# Engineering an antibody Fv against pyridoxamine 5'-phosphate oxidase

The target is pyridoxamine 5'-phosphate oxidase from the Terrabacteria group: MINININLYTSEVINMKLTEEMKELVKTELAYIATADNEGNPNVGPKRTMRVLDDTHLIFCENTDGKHHANIKANGKISVTFIQREKNFGFRFDGIAKSYTDEEHMELAKEKAGVRPKAAAVIIEIKTIYTMASGPKAGKLYVEE

The starting heavy chain (HC) and light chain (LC), each numbered sequentially: VH: QVQLQESGPGLVKPSETLSLTCTVSGFSIGVYLFHWVRQAPGKGLEWLGVILIRGRKAYNTPFTSRLTISVDTSKNQFSLKLSSVTAADTAVYYCARRLYDDFMHWGQGTLVTVSS VL: EIVLTQSPDFQSVTPKEKVTITCRASQSVEFNLHWYQQKPDQSPKLLIKHGNELLSGIPSRFSGSGSGTDFTLTINSLEAEDAATYYCQQDKSPPWTFGQGTKLEIK

Co-folded model of the target and the binder:
């Protein structure tokens, strides 16, 4: 007879929820995004229009229709970071991005960012949040205390 | 898991106002966009209008003088009123929802007959 | 207003055969074109979004192609349960419009 000790550990959060501190960083700091094509070739750059859409989503305006947008259309994988350099502190948000060109989503992006996208509205569903800091919590999964 | 349920009278007299309610479960309606679509018997689908973000509304041109779409966020409900109805307004009426997954969720539809 | 014109209006088809339905928009909708299936007394069911994205749970015999003004829905091996009316729909800009429908029947 097999004696099984099963620690049923229910994964605590399917979608991570933005805290007010995180929302303040999105408001005050420049977003940098990372995407990759299906072969794993990375691309990194800033997105000035990144805004909070709701507690589990971010939104930004795609204006250049370049490599980030192609990568998002191909696989949706995205990482977004906001750093307060003076405090060596911030957050990284890993998620799935979807791109939209219909009038409803374009107007949503315009409302949130203050400008209409030139190419597409992009919505990010946040999956995982990491603390970006110096010291023992550097690069660790965010856990709400 | 989003569910949409249309409700209202199945029979409306000519010249009166048709009133329908769409009750939403599974989500708060504060950030979603809701549409009304109808289908006359044996005919195709006809878009009536939408409530956009912050309660802005857009109506299909033939209905701009007769149609009112409204929202009650406390009840998670959207409503449609169509005034001065005739037999041509007999149709199955659907509510439908869409946002960031771009998947349109449809209610089951409710038949409204305009007859004396 | 963006007019969508489907072809054919009606088709009677033998099971296992390939069916092609077209939708032409009066102006570009980019990829903002979607395909619905509607069986009698049922609400419309989304099959394909953005021209070619098959929804989860829809059989792989369904496919979509096209962008801009010319779109195609294909059923590669028709099954009896596919007898229905098919609509294209655009949401590029209001008013949102539907094609007039294509009714498929089984021979």
């Amino acid at each position: 007879m097999i004696n099984i000790n099963i620690n049923l550990y229910t994964s605590e959060v399917i979608n991570m929820k933005l805290t007010e501190e995180m929302k303040e960083l999105v408001k005050t700091e420049l977003a940098y995004i990372a995407t990759a094509d299906n072969e794993g070739n990375p691309n990194v750059g800033p997105k000035r229009t990144m805004r909070v859409l709701d507690d589990t989503h971010l939104i930004f305006c795609e204006n250049t229709d370049g490599k980030h947008h192609a990568n998002i259309k191909a696989n949706g994988k995205i990482s977004v970071t906001f750093i307060q350099r003076e405090k060596n502190f911030g957050f990284r948000f890993d998620g799935i991005a979807k791109s939209y060109t219909d009038e409803e989503h374009m107007e949503l992006a315009k409302e949130k960012a203050g400008v209409r996208p030139k190419a597409a509205a992009v919505i990010i569903e946040i999956k995982t949040i990491y603390t970006m800091a110096s010291g023992p919590k550097a690069g660790k999964l965010y856990v709400e205390e | 898991q989003v569910q949409l349920q249309e409700s209202g009278p199945g029979l409306v007299k000519p010249s009166e106002t048709l009133s329908l309610t769409c009750t939403v479960s599974g989500f708060s309606i504060g950030v979603y966009l809701f549409h009304w679509v109808r289908q006359a018997p044996g005919k195709g689908l006809e878009w009536l209008g939408v409530i956009l973000i912050r309660g802005r509304k857009a109506y299909n041109t033939p209905f701009t003088s007769r149609l009112t779409i409204s929202v009650d966020t406390s009840k998670n409900q959207f409503s449609l009123k169509l005034s001065s109805v005739t037999a041509a307004d007999t149709a199955v009426y659907y509510c439908a929802r869409r946002l960031y997954d771009d998947f349109m969720h449809w209610g089951q539809g409710t038949l409204v007959t305009v007859s004396s | 207003e963006i007019v969508l014109t489907q072809s054919p209006d009606f088709q009677s088809v033998t099971p296992k055969e390939k069916v092609t339905i077209t939708c032409r928009a009066s102006q570009s909708v980019e990829f903002n074109l979607h395909w619905y299936q509607q069986k009698p007394d049922q609400s419309p069911k989304l099959l394909i979004k953005h021209g070619n994205e098959l929804l989860s749970g829809i059989p792989s015999r369904f496919s979509g192609s096209g962008s801009g003004t010319d779109f195609t829905l294909t059923i590669n091996s028709l099954e009896a349960e596919d007898a229905a009316t098919y609509y294209c729909q655009q949401d590029k800009s209001p008013p949102w419009t539907f094609g007039q429908g294509t009714k498929l029947e089984i021979k």

All structures and binding outcomes here are computed predictions, not measurements.

## Candidate 1

LC S93Y is predicted to bind more weakly than the starting design. The serine, in CDR-L3, only grazes target E103. With tyrosine, the complex cannot be modelled reliably, so the cause is unclear.

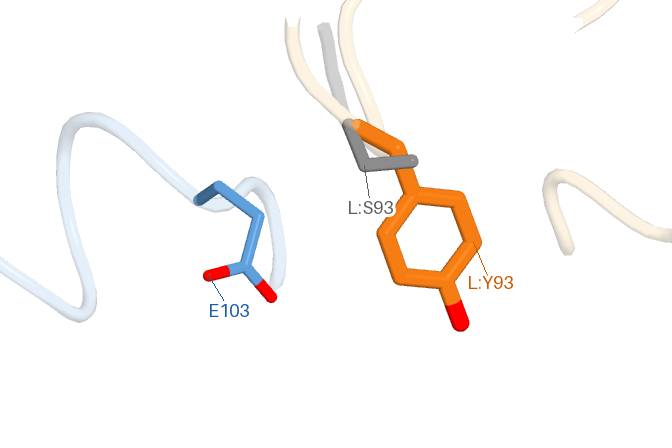
LC S93Y beside target E103, with the old side chain gray, the new one orange and the target blue. In every panel, a dashed line is a polar contact in that particular model; the discussion ignores those that don't recur across predictions.

## Candidate 2

LC W96F also weakens predicted binding. The tryptophan rests against target E104, and the variant has no dependable placement. The larger ring may be needed to cover this glutamate.

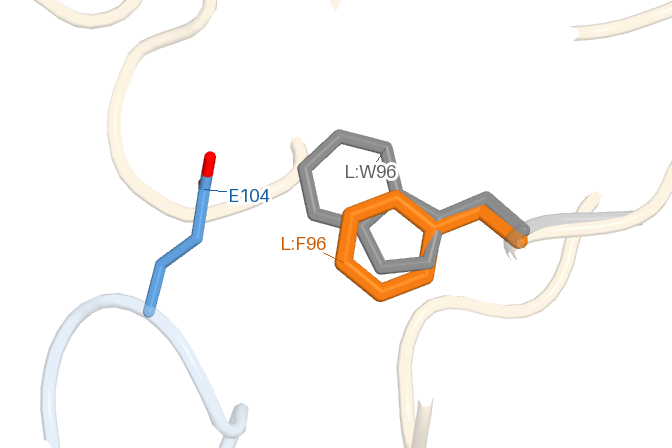
LC W96F near target E104, overlaid on the earlier pose.

## Candidate 3

With HC L33F, the Fv is predicted to bind more tightly and becomes the current lead. Both side chains contact target E104 from CDR-H1, but the ring may fit the helix better. Elsewhere, HC R56 gains salt bridges to target E107 and E111, and HC Y100 a hydrogen bond to target H57.

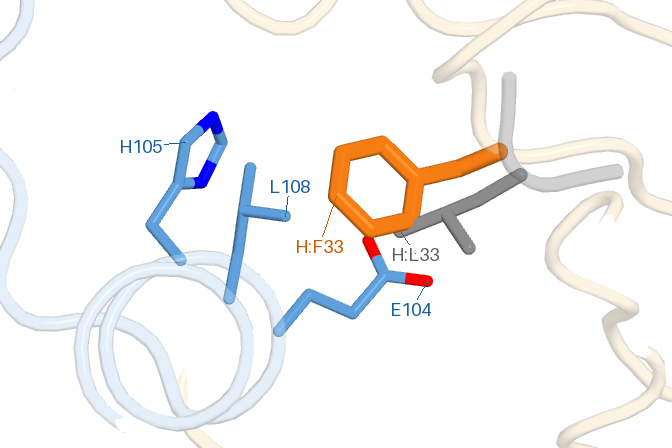
HC L33F with target E104, H105 and L108.

## Candidate 4

LC N32Y and LC P94F together tighten predicted binding, and both are kept. LC N32 hydrogen-bonds to target T101 and touches target D102; tyrosine lies against both and bonds to the T101 backbone. LC F94 retains the proline's contact with target E103, adds a backbone hydrogen bond to it and reaches target E104. Broader aromatic coverage may help, though neither change is tested alone.

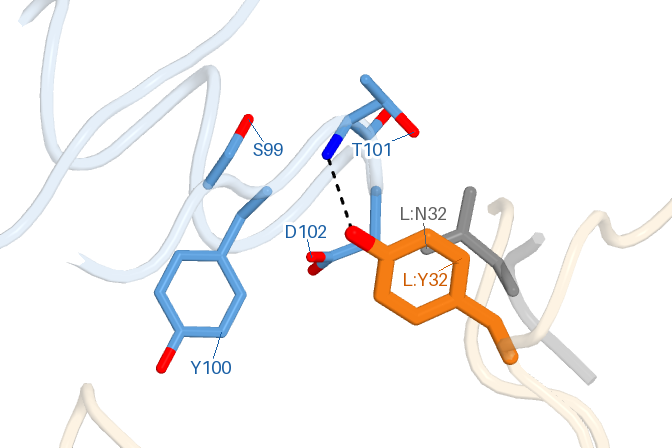
LC N32Y along target residues S99 to D102.

## Candidate 5

The LC Y32M variant is predicted to bind more weakly than the current lead. Methionine still meets target T101 and D102 but has no hydroxyl to bond with the T101 backbone. LC E30 also loses its hydrogen bond to that threonine, suggesting that this loop needs polar partners as well as packing.

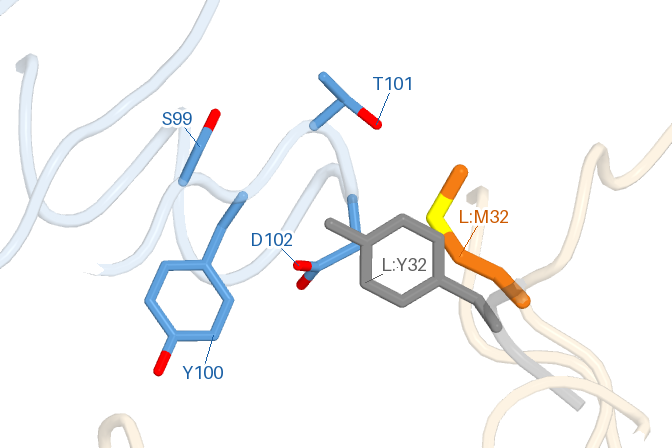
LC Y32M along target residues S99 to D102.

## Candidate 6

Combining HC Y100H with LC D91L gives tighter predicted binding, and both carry forward. In CDR-H3, the tyrosine spans target L53, D54, H57, L108 and I123, whereas histidine touches target H57 and makes a backbone hydrogen bond to target Y100. LC position 91 only brushes target D102 before and after. Removing a negative charge near that aspartate may help, but the contacts do not clearly explain the gain.

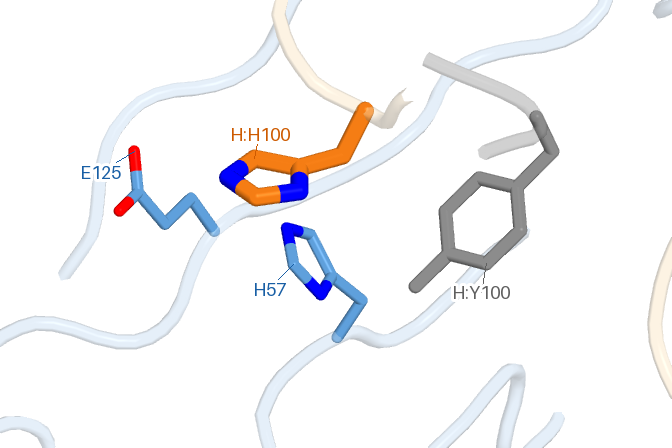
HC Y100H near target H57 and E125, with the old binder overlaid on the new pose.

## Candidate 7

The pair HC Y32F and HC D102I is predicted to bind much more weakly. In the current lead, HC Y32 hydrogen-bonds to target D54, and HC D102 to target Y100. Neither replacement side chain can make such bonds, a plausible cause, although the variant's binding geometry is uncertain.

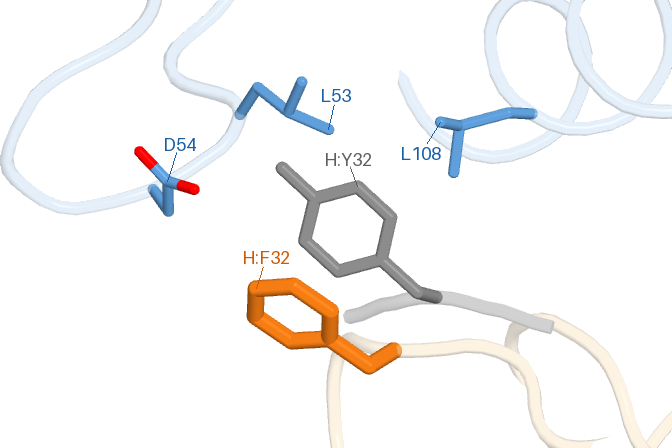
HC Y32F near target L53, D54 and L108, overlaid on the earlier pose.

## Candidate 8

Predicted binding weakens with HC I53P. The isoleucine, in CDR-H2, has no consistent partner, while proline touches target L108 and HC R54 gains a backbone hydrogen bond to target E111. These added contacts leave the loss unexplained.

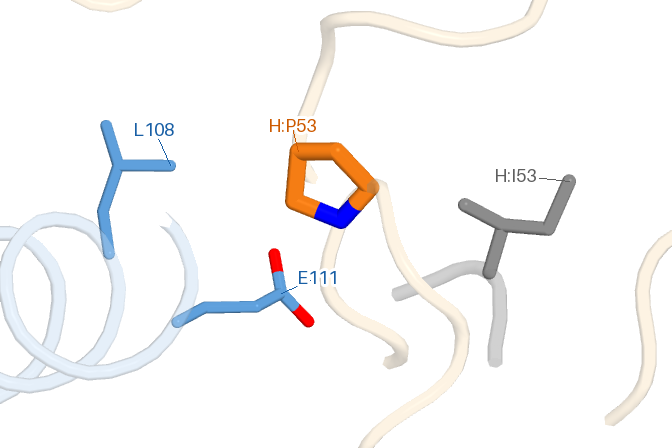
HC I53P near target L108 and E111, with the old binder overlaid on the new pose.

## Candidate 9

An Fv carrying LC Y32V and LC F94Y is predicted to bind far more weakly. The short valine gives up the ring's contacts with target Y100, T101 and D102, and LC K92 loses its bonds to the target backbone at T101 and E103. LC Y94 still lies against target E103 and E104 and now hydrogen-bonds to E104 instead of E103, apparently without making up the loss.

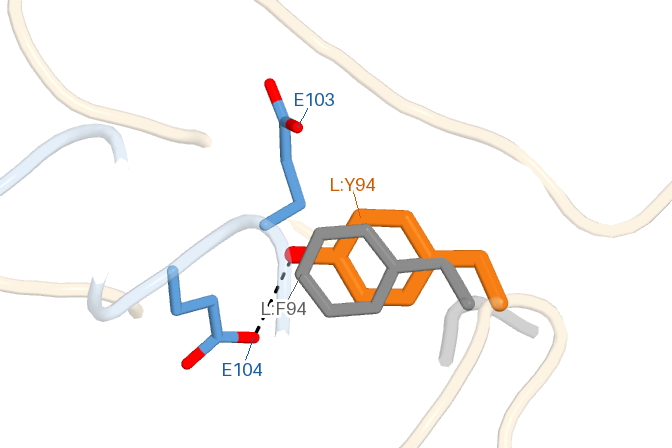
LC F94Y near target E103 and E104, with the old binder overlaid on the new pose.

## Candidate 10

Together, HC Y32N, HC H35E and HC R54H sharply weaken predicted binding. The original residues bond to target D54, E104 and E111, respectively. No trustworthy arrangement emerges for the variant, but placing glutamate near target E104 and removing an arginine salt bridge could both be costly on this acidic surface.

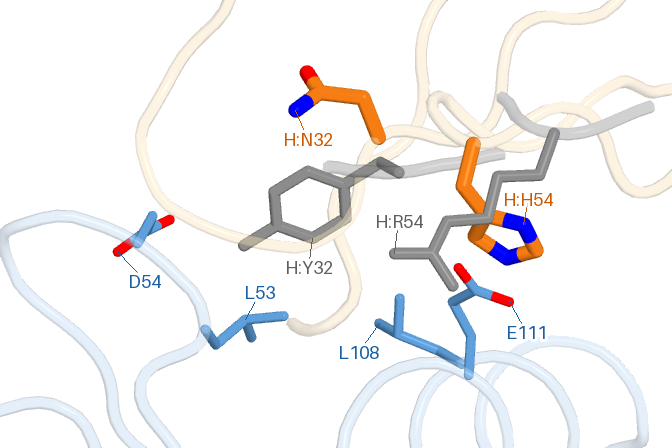
HC R54H and HC Y32N with target L53, D54, L108 and E111, overlaid on the earlier pose.

## Candidate 11

HC H100Y with HC D102F is also predicted to bind much more weakly. In the current lead, the histidine touches target H57 and the aspartate hydrogen-bonds to target Y100. The variant cannot be placed with confidence. As in candidate 7, a hydrophobic residue replaces HC D102, which hints that its polar contact matters.

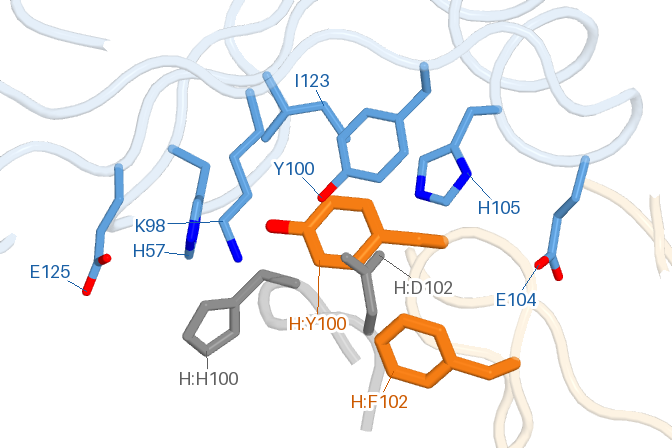
HC H100Y and HC D102F near target H57, K98 and Y100, overlaid on the earlier pose.

## Candidate 12

Pairing HC F33E with HC H100Y brings a large drop in predicted binding. The phenylalanine covers target E104, E107 and L108; glutamate instead puts a negative charge beside E104. The restored tyrosine contacts target L53, D54 and H57, so lost packing and repulsion at HC position 33 seem the likelier cause.

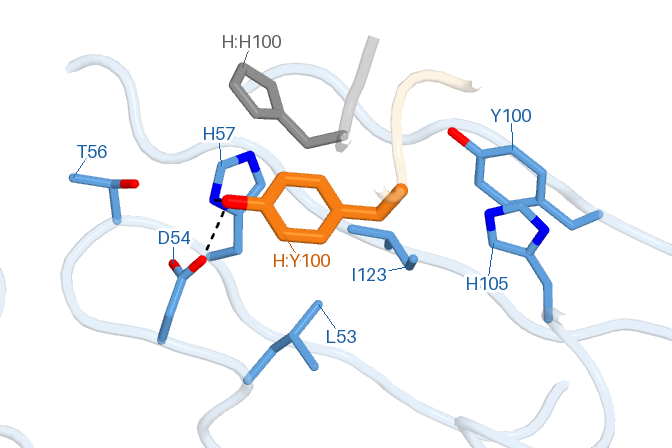
HC H100Y near target L53, D54, H57, Y100 and H105.

## Candidate 13

With HC L52F, HC D101P and LC E30D, the Fv is predicted to bind more tightly and becomes the current lead. HC F52 keeps the leucine's contact with target E111 and extends to target E107. HC D101 has no stable partner, whereas proline sits against target H57 and I123, with a backbone hydrogen bond to target H105. The shorter LC D30 loses the hydrogen bond to target T101.

Elsewhere, HC V31 gains contacts with target D54 and K112, while HC H100 releases target H57 and Y100. The new packing may outweigh the losses, but the individual contributions cannot be separated.

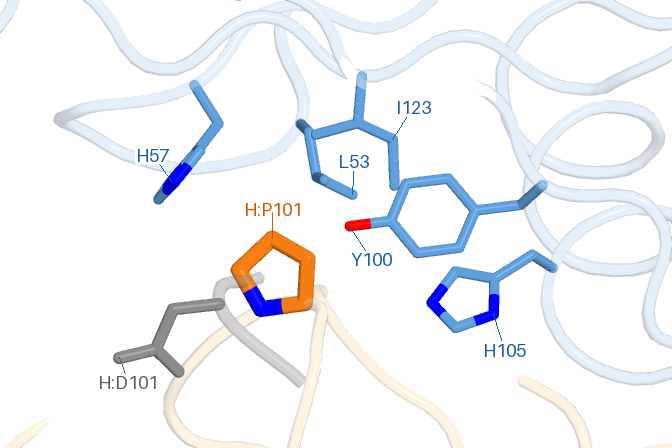
HC D101P near target H57, H105 and I123, with the old binder overlaid on the new pose.

## Candidate 14

In this new background, HC I53P is again predicted to bind more weakly. The isoleucine now makes a backbone hydrogen bond to target E111, whereas proline only skims target L108 and E111. Since proline also fares poorly in candidate 8, where that bond is absent, its rigid backbone may not suit this loop.

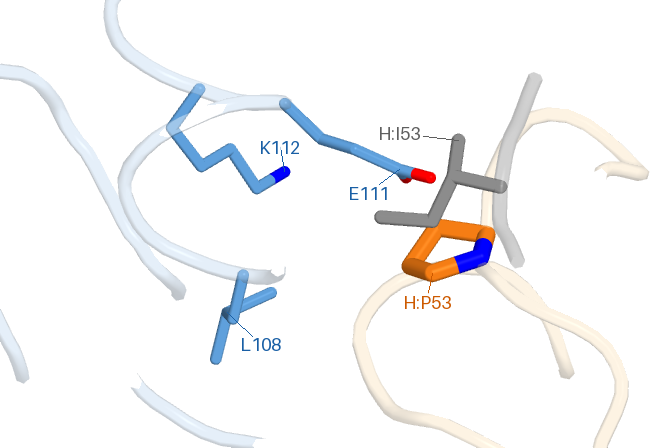
HC I53P with target L108, E111 and K112.

## Candidate 15

HC R54G plus HC P101T yields far weaker predicted binding. Glycine preserves the backbone bond to target E111 but lacks the side chain that lies against it. Threonine loses the proline's hold on target H57, H105 and I123, and HC Y32 no longer rests on target L53 and D54. Either change could be responsible.

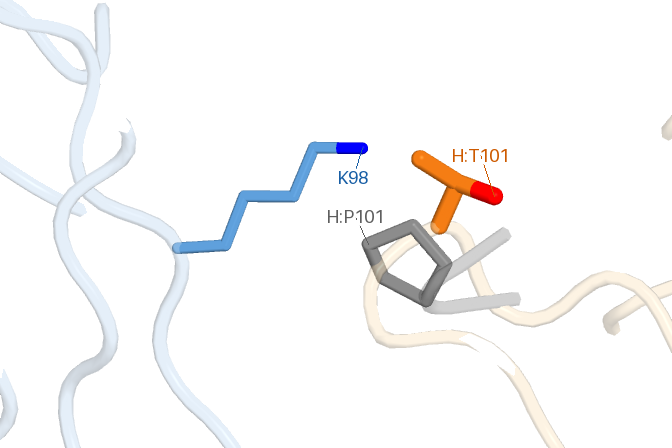
HC P101T near target K98, with the old binder overlaid on the new pose.

## Candidate 16

The combination of LC Y32F and LC F94A is predicted to bind much more weakly. It removes the hydroxyl that bonds to the target T101 backbone and the ring covering target E103 and E104. Both losses could matter, though the modelled complex is too uncertain to show new contacts.

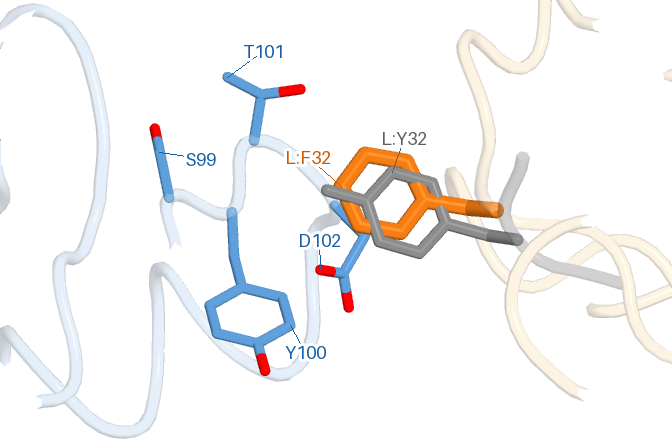
LC Y32F along target residues S99 to D102.

## Candidate 17

HC F103E and LC F31S leave predicted binding essentially unchanged and are not adopted. Neither position consistently touches the target before or after. A salt bridge from LC E53 to target K98 disappears at little apparent cost.

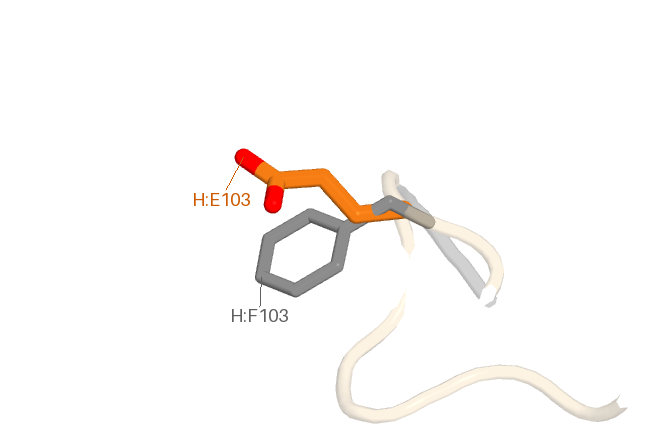
HC F103E, with no target residue close enough to draw.

## The final design

Candidate 13 is the best overall and is predicted to bind far more tightly than the start. It carries HC L33F, L52F, Y100H and D101P, with LC E30D, N32Y, D91L and P94F.

Its sequence: VH: QVQLQESGPGLVKPSETLSLTCTVSGFSIGVYFFHWVRQAPGKGLEWLGVIFIRGRKAYNTPFTSRLTISVDTSKNQFSLKLSSVTAADTAVYYCARRLHPDFMHWGQGTLVTVSS VL: EIVLTQSPDFQSVTPKEKVTITCRASQSVDFYLHWYQQKPDQSPKLLIKHGNELLSGIPSRFSGSGSGTDFTLTINSLEAEDAATYYCQQLKSFPWTFGQGTKLEIK

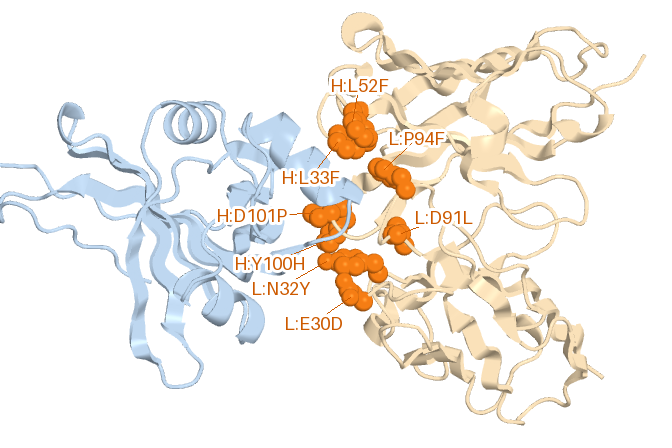
The final complex, with the target pale blue, the binder pale orange and the changed side chains as orange spheres.

## What this target wants

The predictions favor aromatic side chains against the target's acidic helix from E103 to E111, supplied by HC F33, HC F52, LC F94 and LC W96. Polar and basic partners complement them: HC H35 and R98 engage target E104, HC R56 pairs with target E107, and HC R54 lies against target E111.

Beside the helix, they favor tyrosines that both pack and hydrogen-bond, with LC Y32 at the target's T101 loop and HC Y32 at target L53 and D54. The best design also sets HC P101 against target H57 and I123 and keeps the acidic HC D102 beside target K98 and Y100. Many of these preferences are inferred from combined changes.

The predictions argue against proline at HC 53, tyrosine at LC 93, a smaller ring at LC 96 and loss of the tyrosine at LC 32. Less directly, they disfavor hydrophobic replacements for HC D102 and acidic residues at HC 33 or 35, which face target E104.